User: The target is bacterial 1-deoxy-D-xylulose-5-phosphate reductoisomerase: MSPTSVAVLGSTGSIGTQTLEVVADRPDDFDVVALGAARSVDLLVEQACTFRPDLVAVADPSVAADVASGVPDGTEVLAGPDALAEAAVLADVTINGVVGFAGLPVTLATLAAGRRLGLANKESLIAAGPVVQRVRTTPGAELLPVDSEHCAIHQCLRANDVDERVARIVLTASGGPFRGRPGRRTGRRDRGRGFGPIRRGPWAPRSPSTPRPS
The starting design is a 64-residue minibinder: MTPQEIFQEIVSEFMDEYYEIMKSMEDFDEEDPEDYEKMYKAMQKLEEKYDKRFDEFEEKQKKQ

A model of the two together, with the target as the first chain:
Amino acid sequence: MSPTSVAVLGSTGSIGTQTLEVVADRPDDFDVVALGAARSVDLLVEQACTFRPDLVAVADPSVAADVASGVPDGTEVLAGPDALAEAAVLADVTINGVVGFAGLPVTLATLAAGRRLGLANKESLIAAGPVVQRVRTTPGAELLPVDSEHCAIHQCLRANDVDERVARIVLTASGGPFRGRPGRRTGRRDRGRGFGPIRRGPWAPRSPSTPRPS
Amino acid sequence: MTPQEIFQEIVSEFMDEYYEIMKSMEDFDEEDPEDYEKMYKAMQKLEEKYDKRFDEFEEKQKKQ
Repeated sequence: MSPTSVAVLGSTGSIGTQTLEVVADRPDDFDVVALGAARSVDLLVEQACTFRPDLVAVADPSVAADVASGVPDGTEVLAGPDALAEAAVLADVTINGVVGFAGLPVTLATLAAGRRLGLANKESLIAAGPVVQRVRTTPGAELLPVDSEHCAIHQCLRANDVDERVARIVLTASGGPFRGRPGRRTGRRDRGRGFGPIRRGPWAPRSPSTPRPS
Repeated sequence: MTPQEIFQEIVSEFMDEYYEIMKSMEDFDEEDPEDYEKMYKAMQKLEEKYDKRFDEFEEKQKKQ
């Protein structure tokens, strides 16, 4: 079975780092195609070197050059207020760990693209707003609450049984025991070329500059 | 334009106004209750505006 492609926005925060632990434990099941953060440089670069995504997004353009100098060959860097939302639509499943009001573009872009969204399990205007409720009716869109529990994150990332399991995930973020494990990650995988060019609808944030070959 | 294209334009306009609010609050301190209340009210007004905008869109679709 082909791996599920995953985008992790807010990747340097609590939900983001927990998501990456889940993915790292299951490299045959999940493929990180996009990472993003507001302005964290060192950890984001470290994550990019580990997961080798197609795209790294930074909301704060002042750190873009530092990030670009550290990411591996084959990773594109986008910067600016639209970058996280553009990264969000590259994957089958997007985990939105961006805190506060800044997370709304990721939520809306993912749902408007008809994709699965894992949204951090904190009540906020963003999660319950009337615009989000309209956009989540887009065919194919799924909105699943997540928190820092590996079980809840893993259930959100799975492609199968989502409709039958959504009610259980929403009602409880049970604290099933996850054991820490020694981190030895030796599996590198060829990334599939199964996604096409980023498609832009009228709703999409402004397009990034043409990528430079290097 | 298809109804889906019109819907997506409404979402895009919402996001443009959202970004303008975020830009206007550049010195926003979320720990300051006054700053937080300003942001919350601005976002609430924006959501109400577009909730009505989507209602109008849906009513026009019913007349077709």
Where does it sit?

Model: Its two helices, joined by a loop, lie across a mostly helical patch of the target, running from Pro81 and Asp82 past Phe101, Leu104, Pro105 and Leu108 to Val131, Arg134 and Val135. All structures and outcomes here are computed, and none has been confirmed by experiment.

User: What does Y40F do, in the binder's second helix?

Model: The modelled interface deteriorates. Tyr40 only grazes the target's Phe101, and phenylalanine does the same, so the contacts don't explain why losing the hydroxyl hurts.

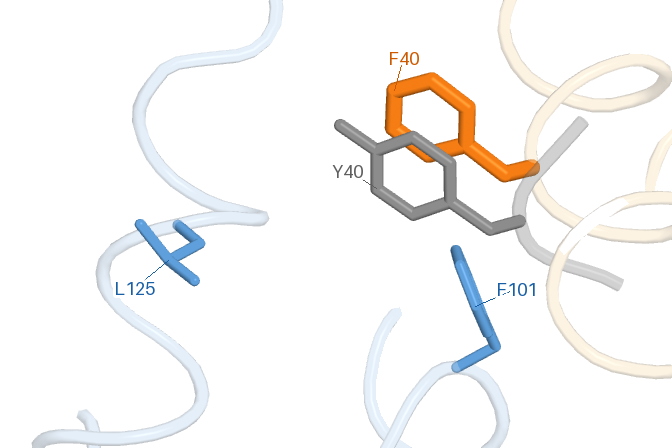
Y40F near the target's Phe101 and Leu125, with the old side chain gray, the new one orange and target residues blue. Throughout, dashed lines are the polar contacts of just the one model drawn; the description keeps to bonds found in a majority of the models.

User: And S24A, in the first helix?

Model: This mutant comes out ahead in the prediction and becomes the current lead. Neither serine nor alanine makes lasting contact with the target, though the binder's Met15 and Tyr19 now reach the target's Trp203. The benefit is probably indirect, perhaps because alanine favors a helix.

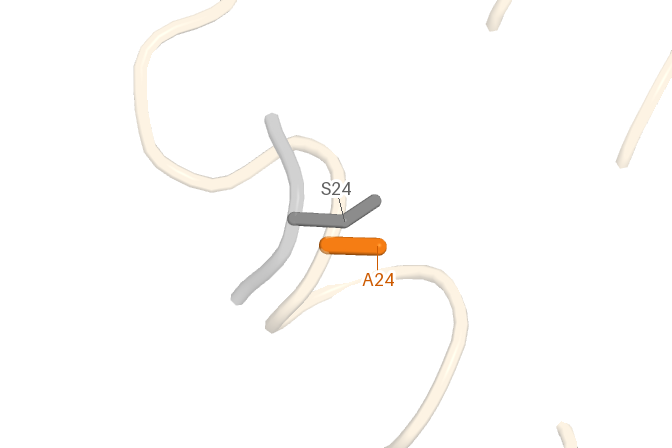
S24A, with no target residue close enough to be drawn.

User: What about E30A, in the loop?

Model: Predicted binding is much weaker. Glu30 rests against the target's Gly100 and hydrogen-bonds to the backbone of Phe101, while alanine does neither. The binder moves, and its Met22 and Tyr40 lose touch with Phe101. That hydrogen bond may anchor the loop.

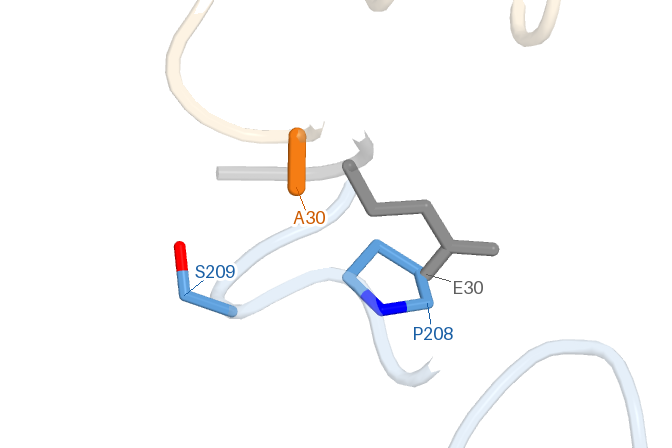
E30A, with the old binder overlaid on the new pose and the target's Pro208 and Ser209 drawn.

User: How do Q4W and F7L fare together, early in the first helix?

Model: Computed binding goes down sharply. Gln4 only skims the target, whereas tryptophan leans on its Thr138. Phe7 lies against the target's Arg134, Val135 and Phe195, but leucine merely brushes Val135 and Thr138, and the binder repositions. Losing the ring may be costly, though the two mutations can't be separated.

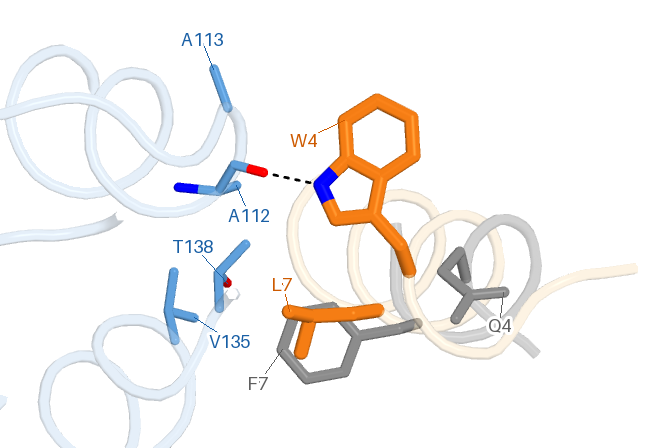
Q4W and F7L, with the old binder overlaid on the new pose, near the target's Ala112, Ala113, Val135 and Thr138.

User: What happens with E47D, in the second helix?

Model: It is expected to reduce affinity greatly. Glu47 lies over the target's Pro130 and Val131 and hydrogen-bonds to the Val131 backbone. Aspartate keeps all this and adds Ala128, but the binder moves and its Phe54 leaves Val131. The shorter side chain may hold its charge too close to a nonpolar surface.

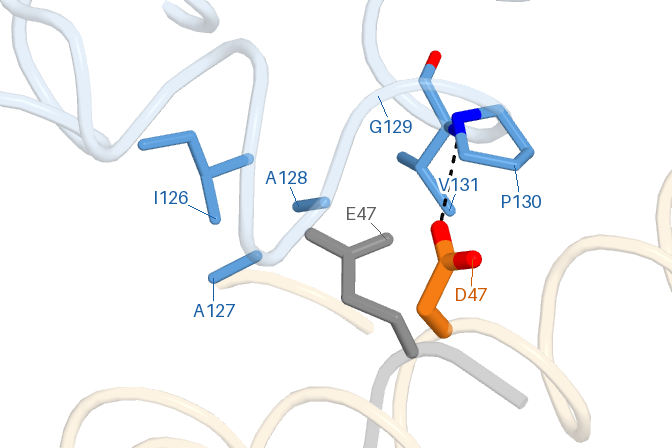
E47D beside the target's stretch from Ile126 to Val131.

User: And E30F, in the loop?

Model: The mutant falls far behind in the prediction. The new ring meets the target's Phe101 but cannot replace glutamate's hydrogen bond to that backbone. The binder's Met22 and Tyr40 again come away from Phe101, suggesting that nonpolar contact is a poor substitute here.

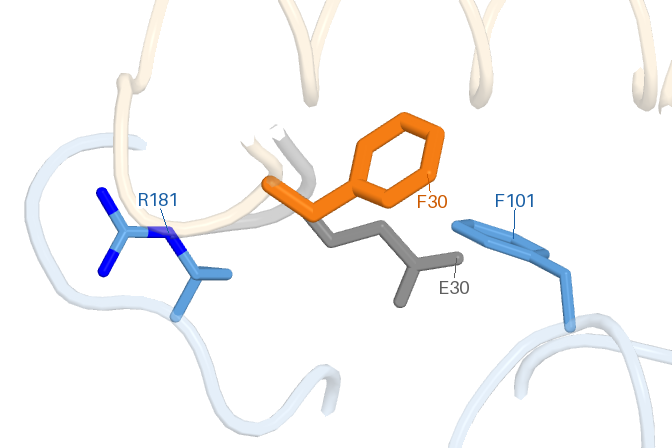
E30F, with the old binder overlaid on the new pose and the target's Phe101 and Arg181 drawn.

User: What about F7Y with E30M?

Model: The modelled interface deteriorates badly. Tyr7 only grazes the target's Arg134 and Val135, where Phe7 sits firmly, and the binder's Val11 loses Val135. Met30 touches the target's Phe101 without the hydrogen bond. That fits the other loop mutants, but either mutation could contribute.

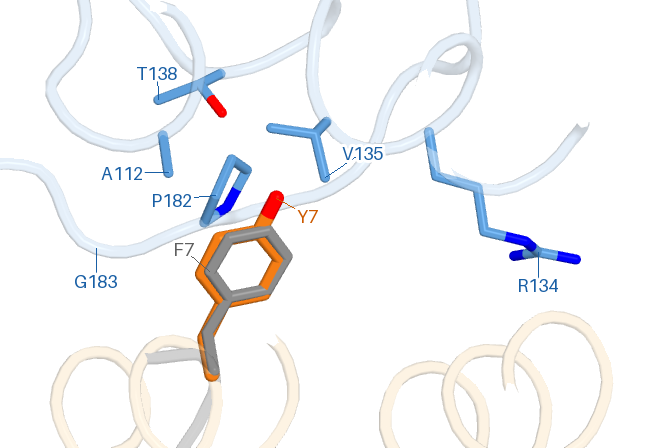
F7Y, with the old binder overlaid on the new pose, near target residues including Arg134, Val135 and Thr138.

User: What does Y19H do, in the first helix?

Model: Predicted binding is essentially unchanged, so the current lead stays. Histidine keeps tyrosine's hydrogen bond to the target's Asp82 but gives up its close fit against Asp82, Pro105 and Trp203. That packing seems dispensable, at least while the hydrogen bond remains.

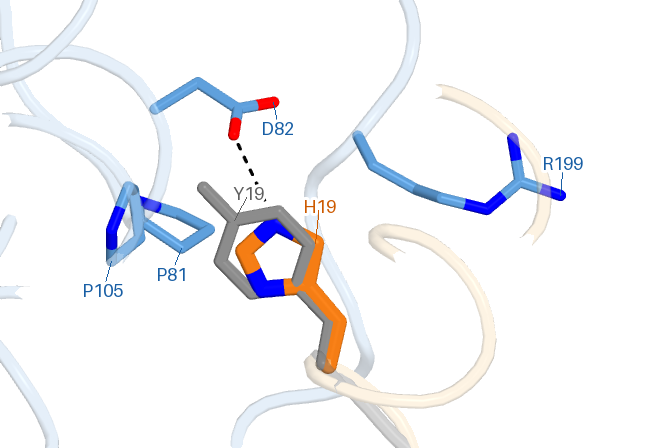
Y19H, with the old binder overlaid on the new pose, near the target's Pro81, Asp82, Pro105 and Arg199.

User: And E47W?

Model: Computed binding drops steeply. Tryptophan spreads over the target's Ile126, Ala127, Ala128 and Pro130, abandoning glutamate's contact and hydrogen bond with Val131. The binder is displaced, and its Met22 leaves the target's Phe101. The ring is probably too bulky for this spot.

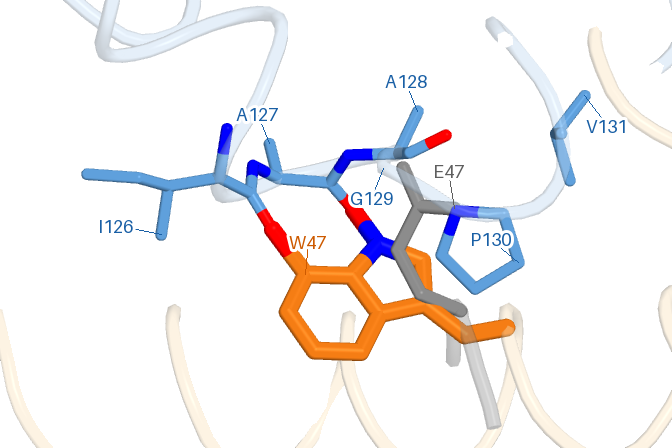
E47W with the target's residues Ile126 through Val131.

User: How about E47V?

Model: Predicted binding is stronger, and this mutant becomes the current lead. Valine gives up the hydrogen bond but nestles against the target's Ala128, Pro130 and Val131. As the binder resettles, its Gln8 hydrogen-bonds to the backbone of the target's Ala112, and its Tyr40 trades Phe101 and Leu125 for Ile126 and Ala127.

Aspartate brings much the same rearrangement, so those new contacts alone don't explain the gain. More likely, this patch suits a compact side chain that carries no charge.

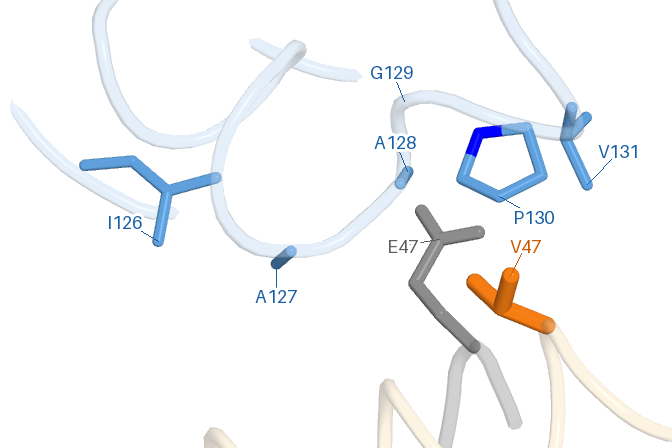
E47V next to the target's segment from Ile126 to Val131.

User: What do M22L and Y40F do together, one in each helix?

Model: The modelled interface improves, and both mutations carry forward in the current lead. Met22 touches the target's Ala102, whereas Leu22 meets Phe101. Phe40 keeps tyrosine's contacts with Ile126 and Ala127 and adds Phe101, which the binder's Tyr18 now also lies against.

A closer nonpolar cluster around that target ring may be the reason. Y40F alone is unfavorable in the starting design, but Ala24 and Val47 are now present too, so neither new mutation can take sole credit.

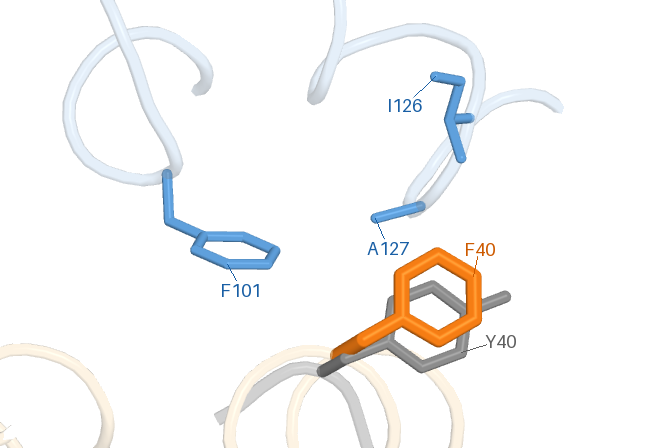
Y40F beside the target's Phe101, Ile126 and Ala127.

User: What about F7Y with E58D, near the binder's two ends?

Model: This pair comes out behind in the prediction. Tyr7 keeps the target's Arg134 and hydrogen-bonds to Thr138, but loses Val135, as does the binder's Val11. The shorter Asp58 retains its salt bridge to Arg134, yet the binder's Asp51 and Asp55 lose theirs as it moves. Either mutation could be responsible.

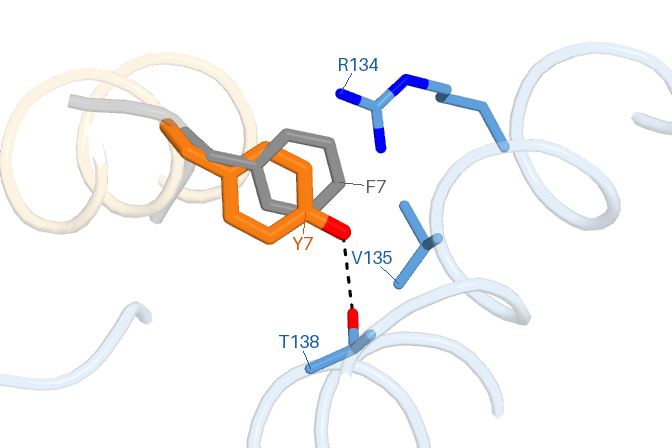
F7Y, with the old binder overlaid on the new pose, near the target's Arg134, Val135 and Thr138.

User: And E56A, in the second helix?

Model: It is expected to reduce affinity. Neither glutamate nor alanine holds any contact with the target, and although the binder sits differently, the contacts offer no explanation.

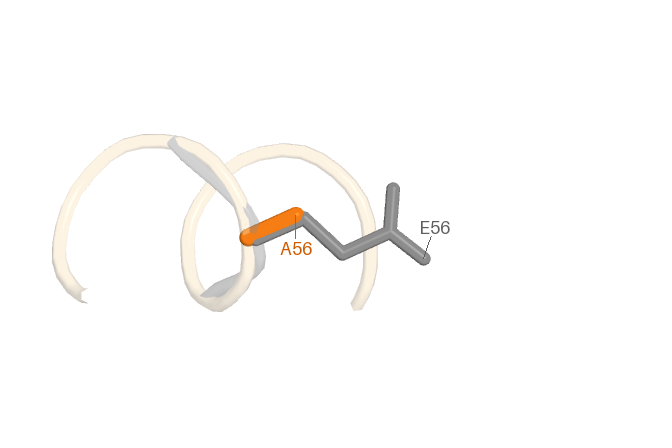
E56A, with the old binder overlaid on the new pose and no target residue near enough to show.

User: What happens with F40L?

Model: Computed binding holds about level, and the current lead keeps Phe40. Leucine reaches the same target residues, Phe101, Ile126 and Ala127, although the binder's Gln44 loses its hydrogen bond to the Ala127 backbone. In this setting, an aromatic ring appears optional.

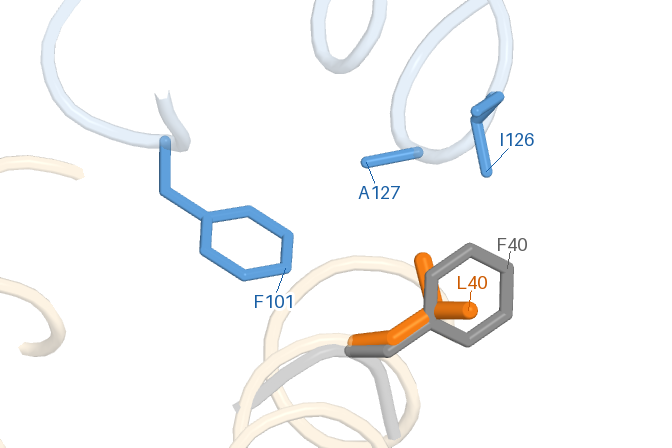
F40L among the target's Phe101, Ile126 and Ala127.

User: And E30Q?

Model: The prediction hardly changes, so Glu30 stays. Glutamine preserves both the contact with the target's Phe101 and the hydrogen bond to its backbone. It also removes a negative charge near the target's Glu123, with no evident gain. Set beside alanine and phenylalanine, this suggests that the hydrogen bond matters more than the charge.

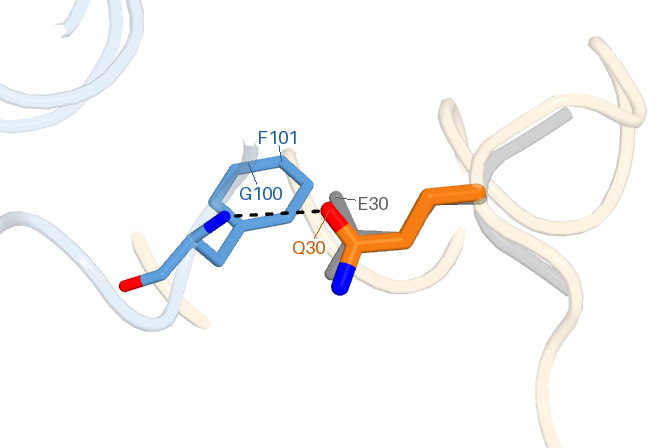
E30Q beside the target's Gly100 and Phe101.

User: What about F14I in the first helix with M39F in the second?

Model: Predicted binding is far weaker. Phe14 spans the target's Leu104, Leu108 and Val131, while isoleucine reaches only Val131. Phe39 keeps methionine's contact with the target's Phe101 and adds Ala127, but the binder's Met43 leaves Phe101 and its Gln44 loses the hydrogen bond to Ala127. A gap at position 14, crowding at 39, or both could account for it.

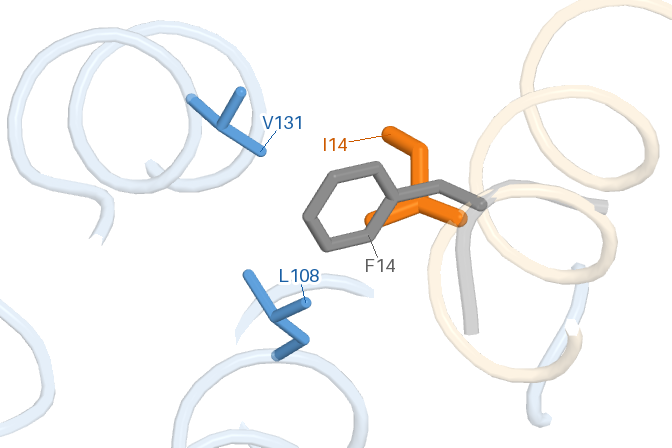
F14I, with the old binder overlaid on the new pose, near the target's Leu108 and Val131.

User: Which design is best overall?

Model: The one carrying M22L, S24A, Y40F and E47V, which comes out far ahead of the start and has a confidently predicted interface: MTPQEIFQEIVSEFMDEYYEILKAMEDFDEEDPEDYEKMFKAMQKLVEKYDKRFDEFEEKQKKQ

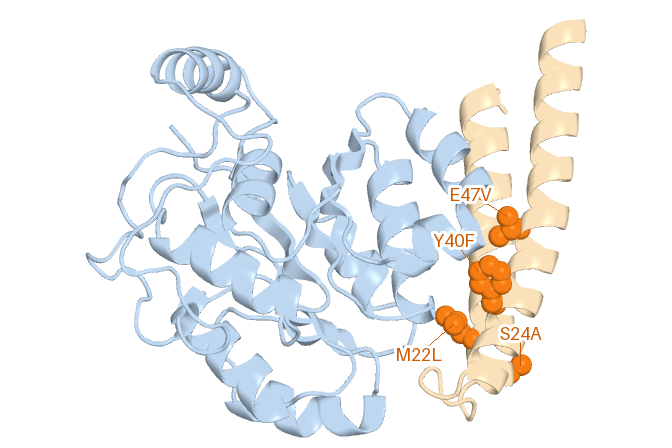
The whole final complex, with the target pale blue, the binder pale orange and side chains that differ from the start as orange spheres.

User: So what does this target want from a binder?

Model: The predictions favor nonpolar side chains around the target's Phe101, supplied by the binder's Tyr18, Leu22, Tyr36, Met39, Phe40 and Met43, with leucine serving equally at 40. Binder position 30 needs a hydrogen bond to the Phe101 backbone, from glutamate or glutamine. At 47, compact valine suits the target's Ala128, Pro130 and Val131. Histidine can replace tyrosine at 19, and alanine is preferred to serine at 24.

The best model also keeps the binder's Phe7 against the target's Arg134 and Val135, its Phe14 across Leu104, Leu108 and Val131, and its Asp51, Asp55 and Glu58 in salt bridges with Arg134. These look worth preserving, though the evidence for them comes only from contacts and paired mutations.

The predictions argue against nonpolar residues at 30, aspartate or tryptophan at 47, and assuming that a position without target contacts, such as 56, is free to change.